# Reviewing a nanobody against a helix-turn-helix protein

This site asks a binder to cover exposed hydrophobic side chains while accommodating the charges and backbone groups around them. The target is a helix-turn-helix type 11 domain-containing protein from Aliarcobacter cryaerophilus, possibly a single domain of it. Every structure here is a prediction, and every verdict on binding is computed from those structures, not measured.

Target sequence: MEHDKLATRLSLIIYKLNQGERLTIESLAHEFGVSRRTIERDMARFSYFDIKKEGKEFFLDEIAVGKLNFDDIKNFAIFSGIKSLFPSLTNQFLK

Starting nanobody: QVQLVESGGGVVQTGDSLMLSCTVSGHISSISIMGWFRQTPRKQREFVAAIRVSDSFTIYGNSVKGRFTVSRDNAKNMVYLRMNSLKPEDTAVYFCAVQRKGEDDFLYFDEDSYWGQGTQVTVSS

Folding the sequences together gives this model.
């Protein structure tokens, strides 16, 4: 049962993006101890967010940085069908 | 085969409204989400809106919240995008997309989703 690990990883990735970080598949795979393919799937799971890619870097558009709010996170969790798996994600964005 | 056909695109003025339609035809089972993306020449494909088939819950991209509404018609297997208060920045090719229910029930769009050919929307200033 890996839903807690998935939820934690997804919440940290989108938190980093919302802070304005530029992320790579390689850096995330190393940080979380998972395969590159696992991180590629994670990035596809964020299809609802306006995540940009330049070369190997992923980031939020400059007008979107810091603007993901509680409602955005709640709607993402509800829509994707994993709302119960993202309590830590919503807590991060409340502050 | 499965075919997605968008319609309703065209040239309109700033402030106008427009409604796009997408018809899903052919054999496809277990559609879970339907939605809209758009593409401009300089930018990557951008998420616009999506609707969940099971309960009609909707989600919107930040650039269109409050202006666009996604809806569907169960009887006709169609999805719609009503676009109000159009701006020149909304000029793009709009793509309809649908996704089947996957093994893990996590709902998202990817390159393996079903995509339409696109319809052009041009908003004049």

Numbering runs sequentially along each chain, without an antibody scheme. The target presents helical Ile78 and Phe79, Tyr48 in a loop, and positively charged Arg41 and Arg45. Each step mutates the incumbent, the best nanobody so far, and is judged against it.

## 1. L107N and Y108Q

In CDR3, Leu107 packs on target Ser80, and Tyr108 on target Ala44 and Arg45. With both made amides, the modelled interface deteriorates. Asn107 finds contacts, but Gln108 holds none, and the nanobody shifts, pulling its Ile33 and Ala50 off target Phe79. Lost hydrophobic packing is a plausible cause.

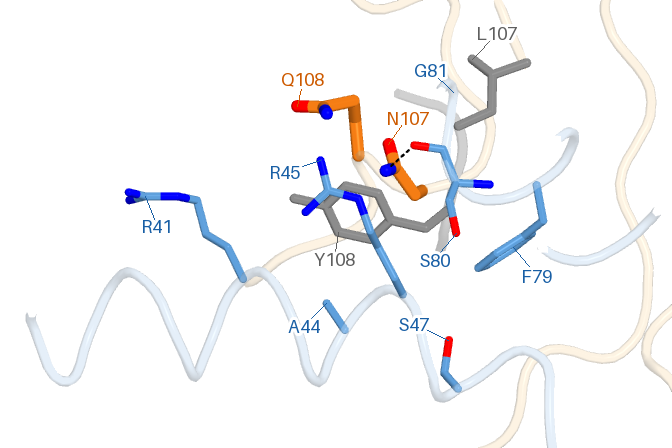
L107N and Y108Q near target Arg45, Phe79 and Ser80, with old side chains gray, new ones orange and target residues blue. Only one of the repeated predictions is pictured each time, with dashes for its possible hydrogen bonds; a bond that most other predictions lack is treated as absent in the text.

## 2. I59Y, F106W and Y108V

Ile59 touches target Tyr48, Asn75 and Phe79, Phe106 lies against target Leu10, Arg45, Ser80 and Ile82, and Tyr108 covers target Ala44 and Arg45. Predicted binding is far weaker, and no reliable pose emerges. Enlarging two packed side chains while shrinking another may spoil the fit.

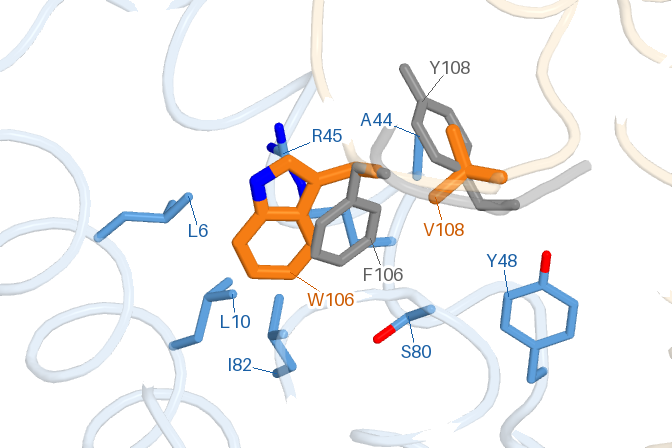
F106W and Y108V with target Leu10, Ala44, Arg45 and Ile82.

## 3. I59L and E103D

Ile59 in CDR2 meets target Tyr48, Asn75 and Phe79, while Glu103 has no steady partner. The pair comes out ahead in the prediction and is carried forward. Leu59 keeps the same neighbours and Asp103 remains unengaged, so the contacts do not explain the gain.

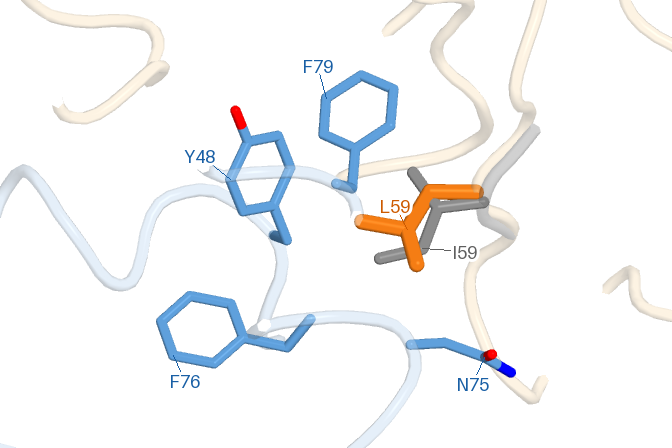
I59L beside target Tyr48, Asn75 and Phe79.

## 4. R52M, F57R and D104E

Arg52 hydrogen-bonds to the backbone of target Ile78 and Phe79, Phe57 packs on both, and Asp104 forms a salt bridge with target Arg45. These mutations are predicted to destabilize the complex severely, leaving its geometry uncertain. Methionine cannot donate arginine's side-chain hydrogen bonds, and Arg57 brings charge to a hydrophobic patch; either could contribute.

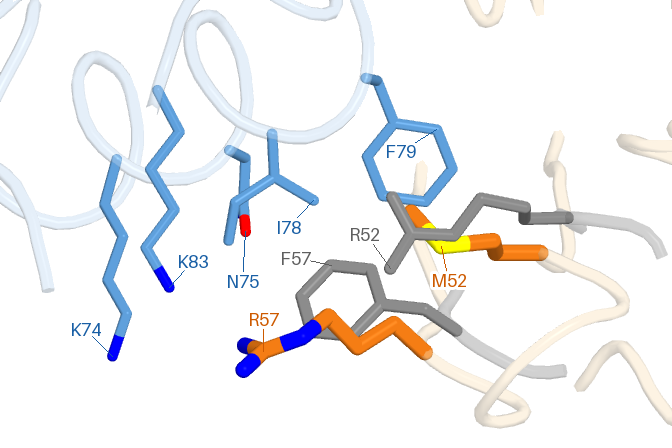
F57R and R52M around target Ile78 and Phe79.

## 5. A50M, F106Q and F109Y

Ala50 rests on target Phe79, Phe106 on the patch around target Leu10 and Ile82, and Phe109 on target Tyr48. The variant falls far behind in the prediction and cannot be placed with confidence. Methionine may crowd the space alanine filled, though the mutations cannot be separated.

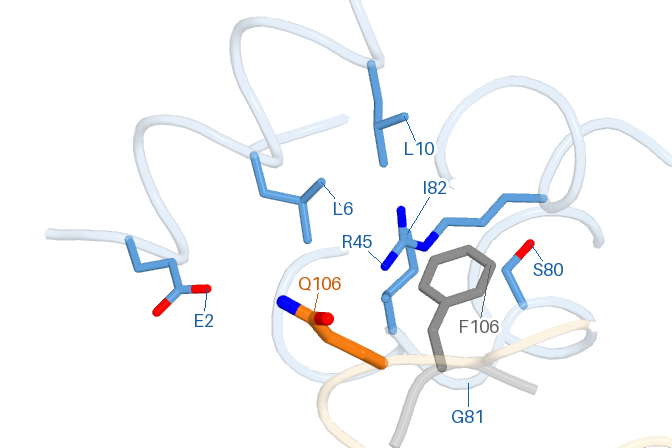
F106Q near target Leu10, Arg45 and Ile82.

## 6. F57L and D105E

Phe57 covers target Ile78 and Phe79, and Asp105 only grazes target Ser80. Predicted affinity is essentially unchanged, so the incumbent stays. Leu57 keeps both partners, suggesting that a ring is optional there. Glu105 hydrogen-bonds to target His3, while the nanobody's Phe106 loses target Phe76 and Ser80, perhaps an even trade.

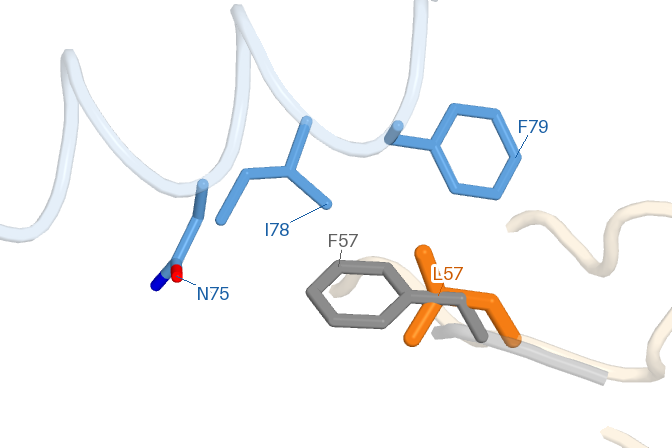
F57L against target Ile78 and Phe79.

## 7. I33L, A50L and L59I

Ile33, Ala50 and Leu59 all pack on target Phe79. The modelled interface deteriorates sharply. Leu33 and Leu50 still reach that ring, but Ile59 exchanges it for target Ile78, and the nanobody's Arg52 loses its packing and its hydrogen bonds to the target backbone. Extra bulk at position 50 may disturb the whole cluster.

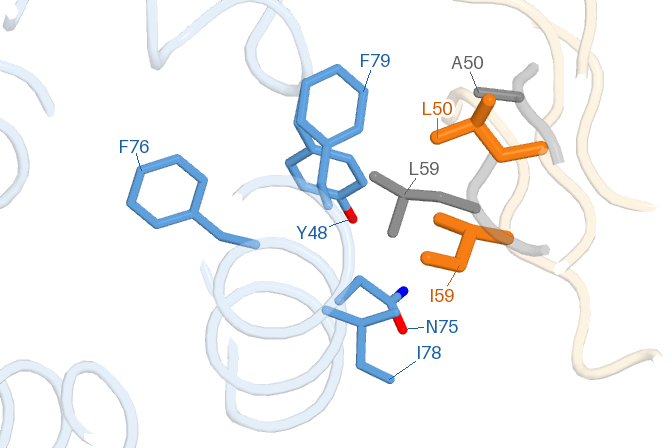
L59I and A50L near target Tyr48, Ile78 and Phe79.

## 8. L59I and D105E

Leu59 spans target Tyr48, Asn75 and Phe79, and Asp105 brushes target Ser80. Predicted binding is weaker with these mutations. Glu105 gains nothing, and Ile59 loses Tyr48. That loss may matter, but it is not intrinsic to isoleucine, which reaches Tyr48 in the starting design.

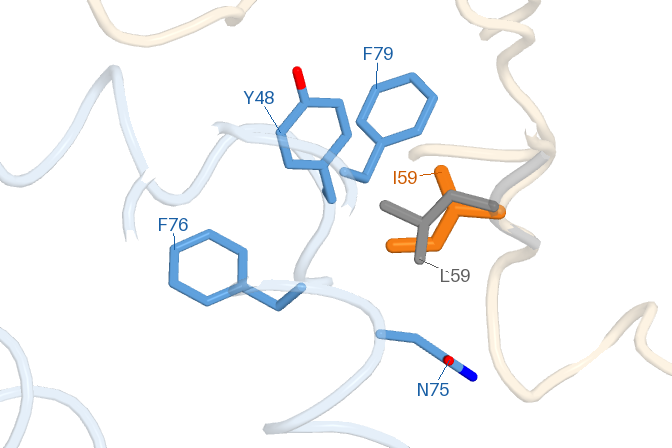
L59I with target Tyr48, Asn75 and Phe79.

## 9. F57L, D105E and F106G

Phe57 sits on target Ile78 and Phe79, Asp105 skims target Ser80, and Phe106 packs broadly between target Leu10, Arg45 and Ile82. The combination is predicted to stabilize the complex and becomes the incumbent.

Leu57 keeps its partners, and Gly106 makes little contact. Glu105 now packs on target Leu6 and engages target Arg45 through a salt bridge and a backbone hydrogen bond, while the nanobody's Asp104 releases Arg45. Only F106G distinguishes this from step 6, so it makes the difference in this background, probably by giving the loop room or flexibility to seat Glu105.

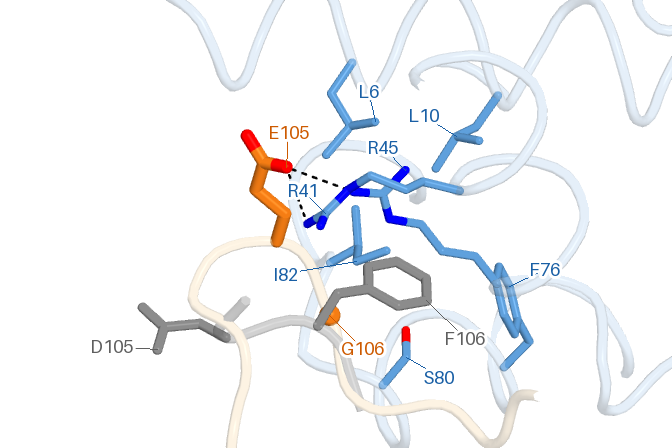
F106G and D105E near target Leu6, Arg45 and Ile82.

## 10. A50E, T58A and L59P

Ala50 and Leu59 pack on target Phe79, which Thr58 scarcely reaches. Predicted affinity is much lower, with no trustworthy binding geometry. Burying a carboxylate against an aromatic ring is likely costly, and proline may distort the nanobody's backbone.

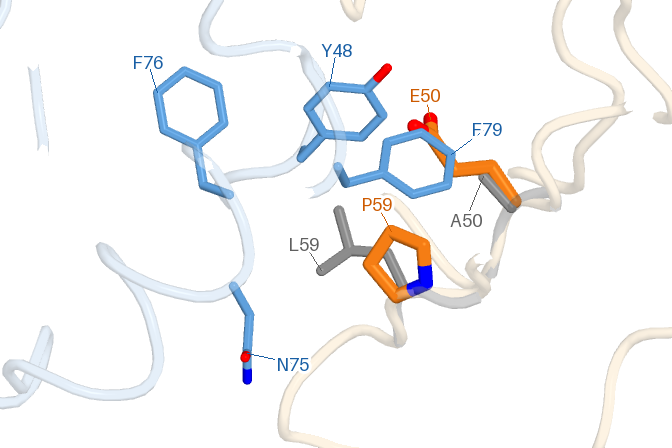
L59P and A50E near target Tyr48 and Phe79, with the variant laid onto the earlier design's pose.

## 11. L59I and E111P

Leu59 contacts target Tyr48, Asn75 and Phe79, whereas Glu111 has no lasting contact. The modelled interface improves, and both mutations are kept. Ile59 retains those partners and Pro111 stays off the target. Elsewhere, the nanobody's Gln44 gains a hydrogen bond to the backbone of target Ile51, and its Asp104 pairs with target Arg41. Proline might stiffen CDR3 usefully, but this step does not isolate it.

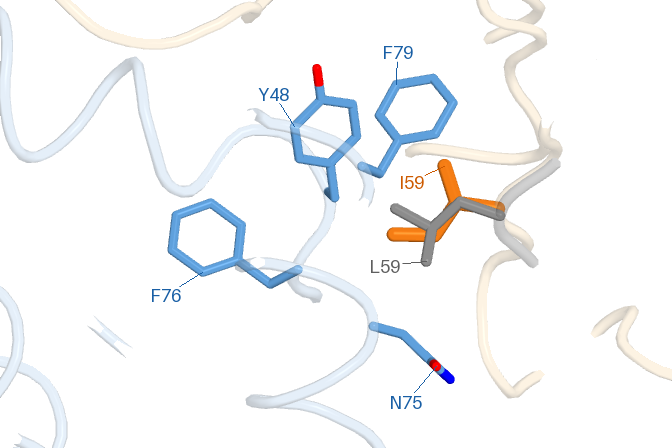
L59I among target Tyr48, Asn75, Phe76 and Phe79.

## 12. I51L and G106S

The nanobody's Ile51 is at the edge of target Phe79, and Gly106 lightly touches target Ser80 and Ile82. This pair comes out far behind in the prediction. Leu51 remains peripheral, Ser106 has no steady contact, and neighbouring Glu105 loses target Leu6 and Arg45. The loop may need a conformation that glycine adopts more easily.

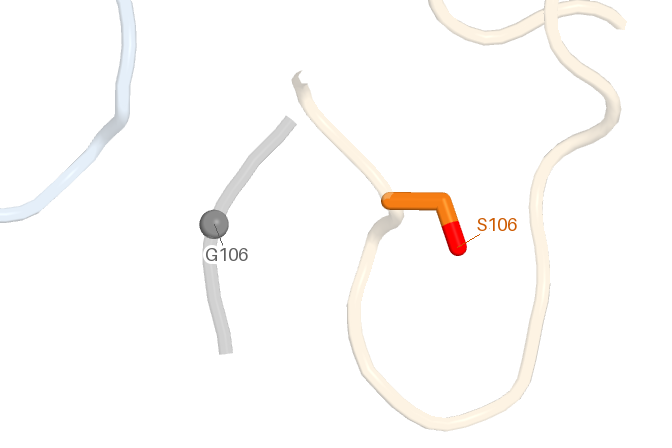
G106S, with the old binder laid onto the new pose and no target residue close enough to draw.

## 13. A50V, I59L and E105Q

Ala50 and Ile59 flank target Phe79, while Glu105 contacts target Leu6, Arg45 and Ile82. Predicted binding is much weaker. Leu59 keeps its contacts, but the pose moves, the nanobody's Val50 and Ile33 leave Phe79, and Gln105 merely grazes target Gly81. Added bulk at 50 and lost charge at 105 are both plausible causes.

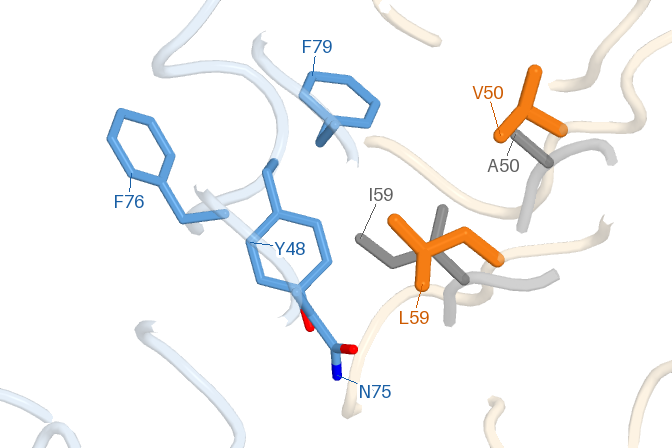
I59L and A50V near target Tyr48 and Phe79.

## 14. E105D and Y108F

Glu105 reaches target Leu6, Arg45 and Ile82, and Tyr108 lies on target Ala44 and Arg45. Though conservative, these mutations are predicted to destabilize the complex greatly. Phe108 keeps its packing, but Asp105 only brushes target Ser80, and the nanobody's Leu107 loses its backbone hydrogen bond there. Aspartate may be too short, although the missing tyrosine hydroxyl could also count.

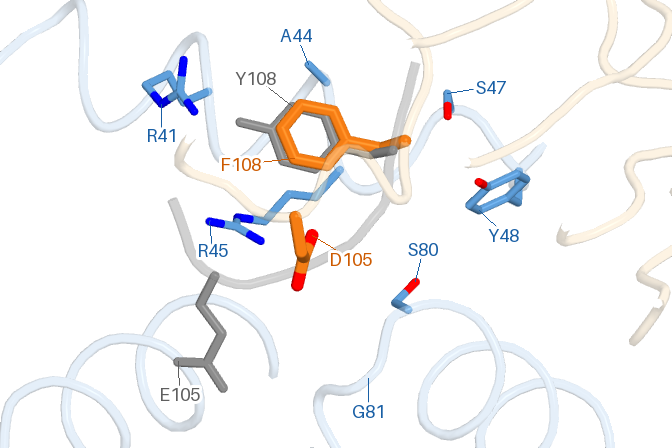
Y108F and E105D with target Ala44, Arg45 and Ser80.

## 15. I33Q and F109P

Ile33 in CDR1 packs on target Phe79. Phe109 packs on target Tyr48 and hydrogen-bonds through its backbone to target Ser47. Predicted affinity is far lower, and no convincing pose remains. Glutamine probably suits the hydrophobic cluster poorly, and proline removes both an aromatic ring and a backbone NH.

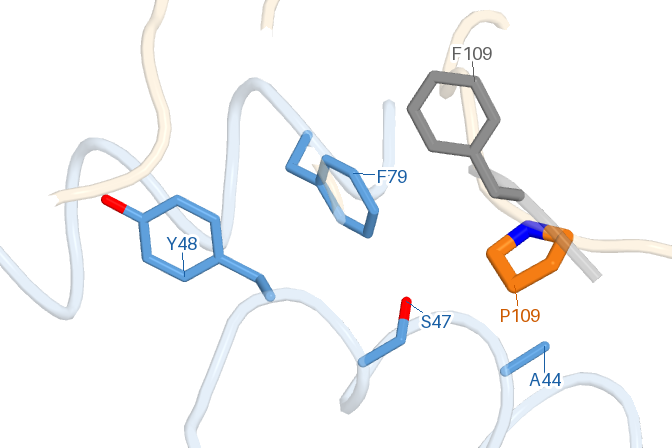
F109P beside target Ser47 and Tyr48.

## 16. L57D, E105D and G106Y

Leu57 covers target Ile78 and Phe79, Glu105 packs on target Leu6 and Ile82, and Gly106 hardly meets the target. The modelled interface deteriorates markedly. Tyr106 packs on target Arg45, Gly81, Ile82 and Leu85, but Asp57 nearly loses contact and Asp105 disengages. The new packing apparently cannot make up for those losses.

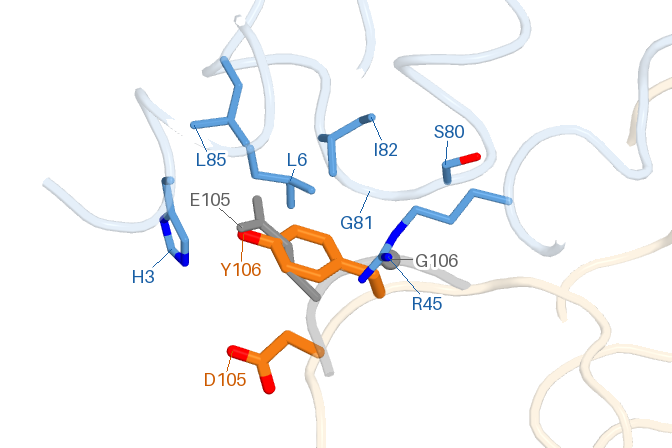
G106Y and E105D near target Arg45, Ile82 and Leu85.

## 17. L57F, D104Y and Y108M

Leu57 packs on target Ile78 and Phe79, Asp104 pairs with target Arg41, and Tyr108 rests on target Ala44 and Arg45. The variant finishes far behind in the prediction. Phe57 and Met108 keep those partners, while Tyr104 replaces the salt bridge with packing on Arg41. Losing that charge pair may contribute. The nanobody's Gln44 also loses its bond to target Ile51, as in steps 12, 13, 14 and 16.

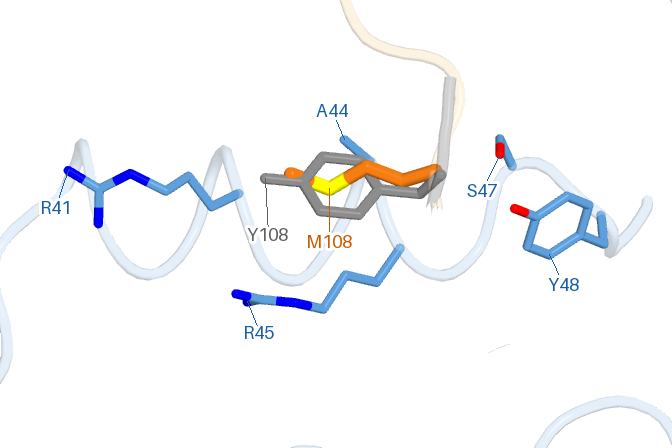
Y108M near target Ala44, Arg45 and Tyr48.

## What the target wants

The best design comes from step 11. It carries F57L, E103D, D105E, F106G and E111P, with position 59 back at isoleucine. Its interface is confidently modelled, and its predicted binding is far stronger than the starting design's.

Final nanobody: QVQLVESGGGVVQTGDSLMLSCTVSGHISSISIMGWFRQTPRKQREFVAAIRVSDSLTIYGNSVKGRFTVSRDNAKNMVYLRMNSLKPEDTAVYFCAVQRKGDDEGLYFDPDSYWGQGTQVTVSS

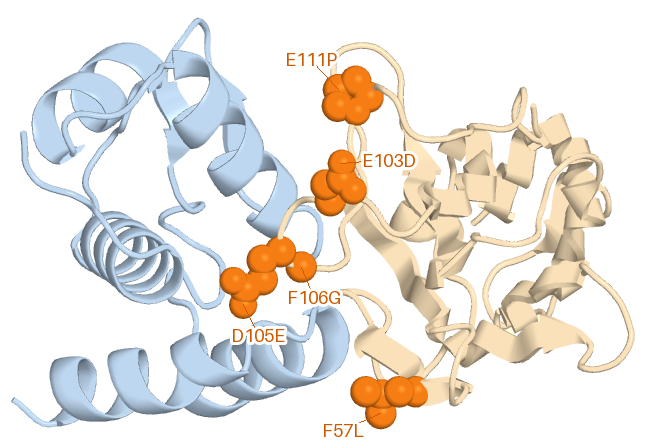
The final complex, with the target pale blue, the nanobody pale orange and side chains that differ from the start as orange spheres.

The predictions favor a close hydrophobic fit around target Phe79, built from the nanobody's Ile33, small Ala50, leucine or phenylalanine at 57, and isoleucine or leucine at 59. Its Arg52 adds hydrogen bonds to the target backbone there. Framework Phe47 and CDR3 Phe109 cover target Tyr48, and framework Gln44 bonds to the backbone of target Ile51 and Lys53.

In CDR3, they favor acidic Asp104 near target Arg41, and the longer Glu105, paired with Gly106, to reach target Leu6, Arg45 and Ile82. Leu107 supplies backbone hydrogen bonds to target Tyr48 and Ser80, and Tyr108 covers target Ala44 and Arg45.

The predictions argue against bulk at position 50, polar or charged replacements at 33 and 57, proline at 59 or 109, and shortening or neutralizing Glu105 once Gly106 is present. Every step combines mutations, so these individual preferences remain largely inferences.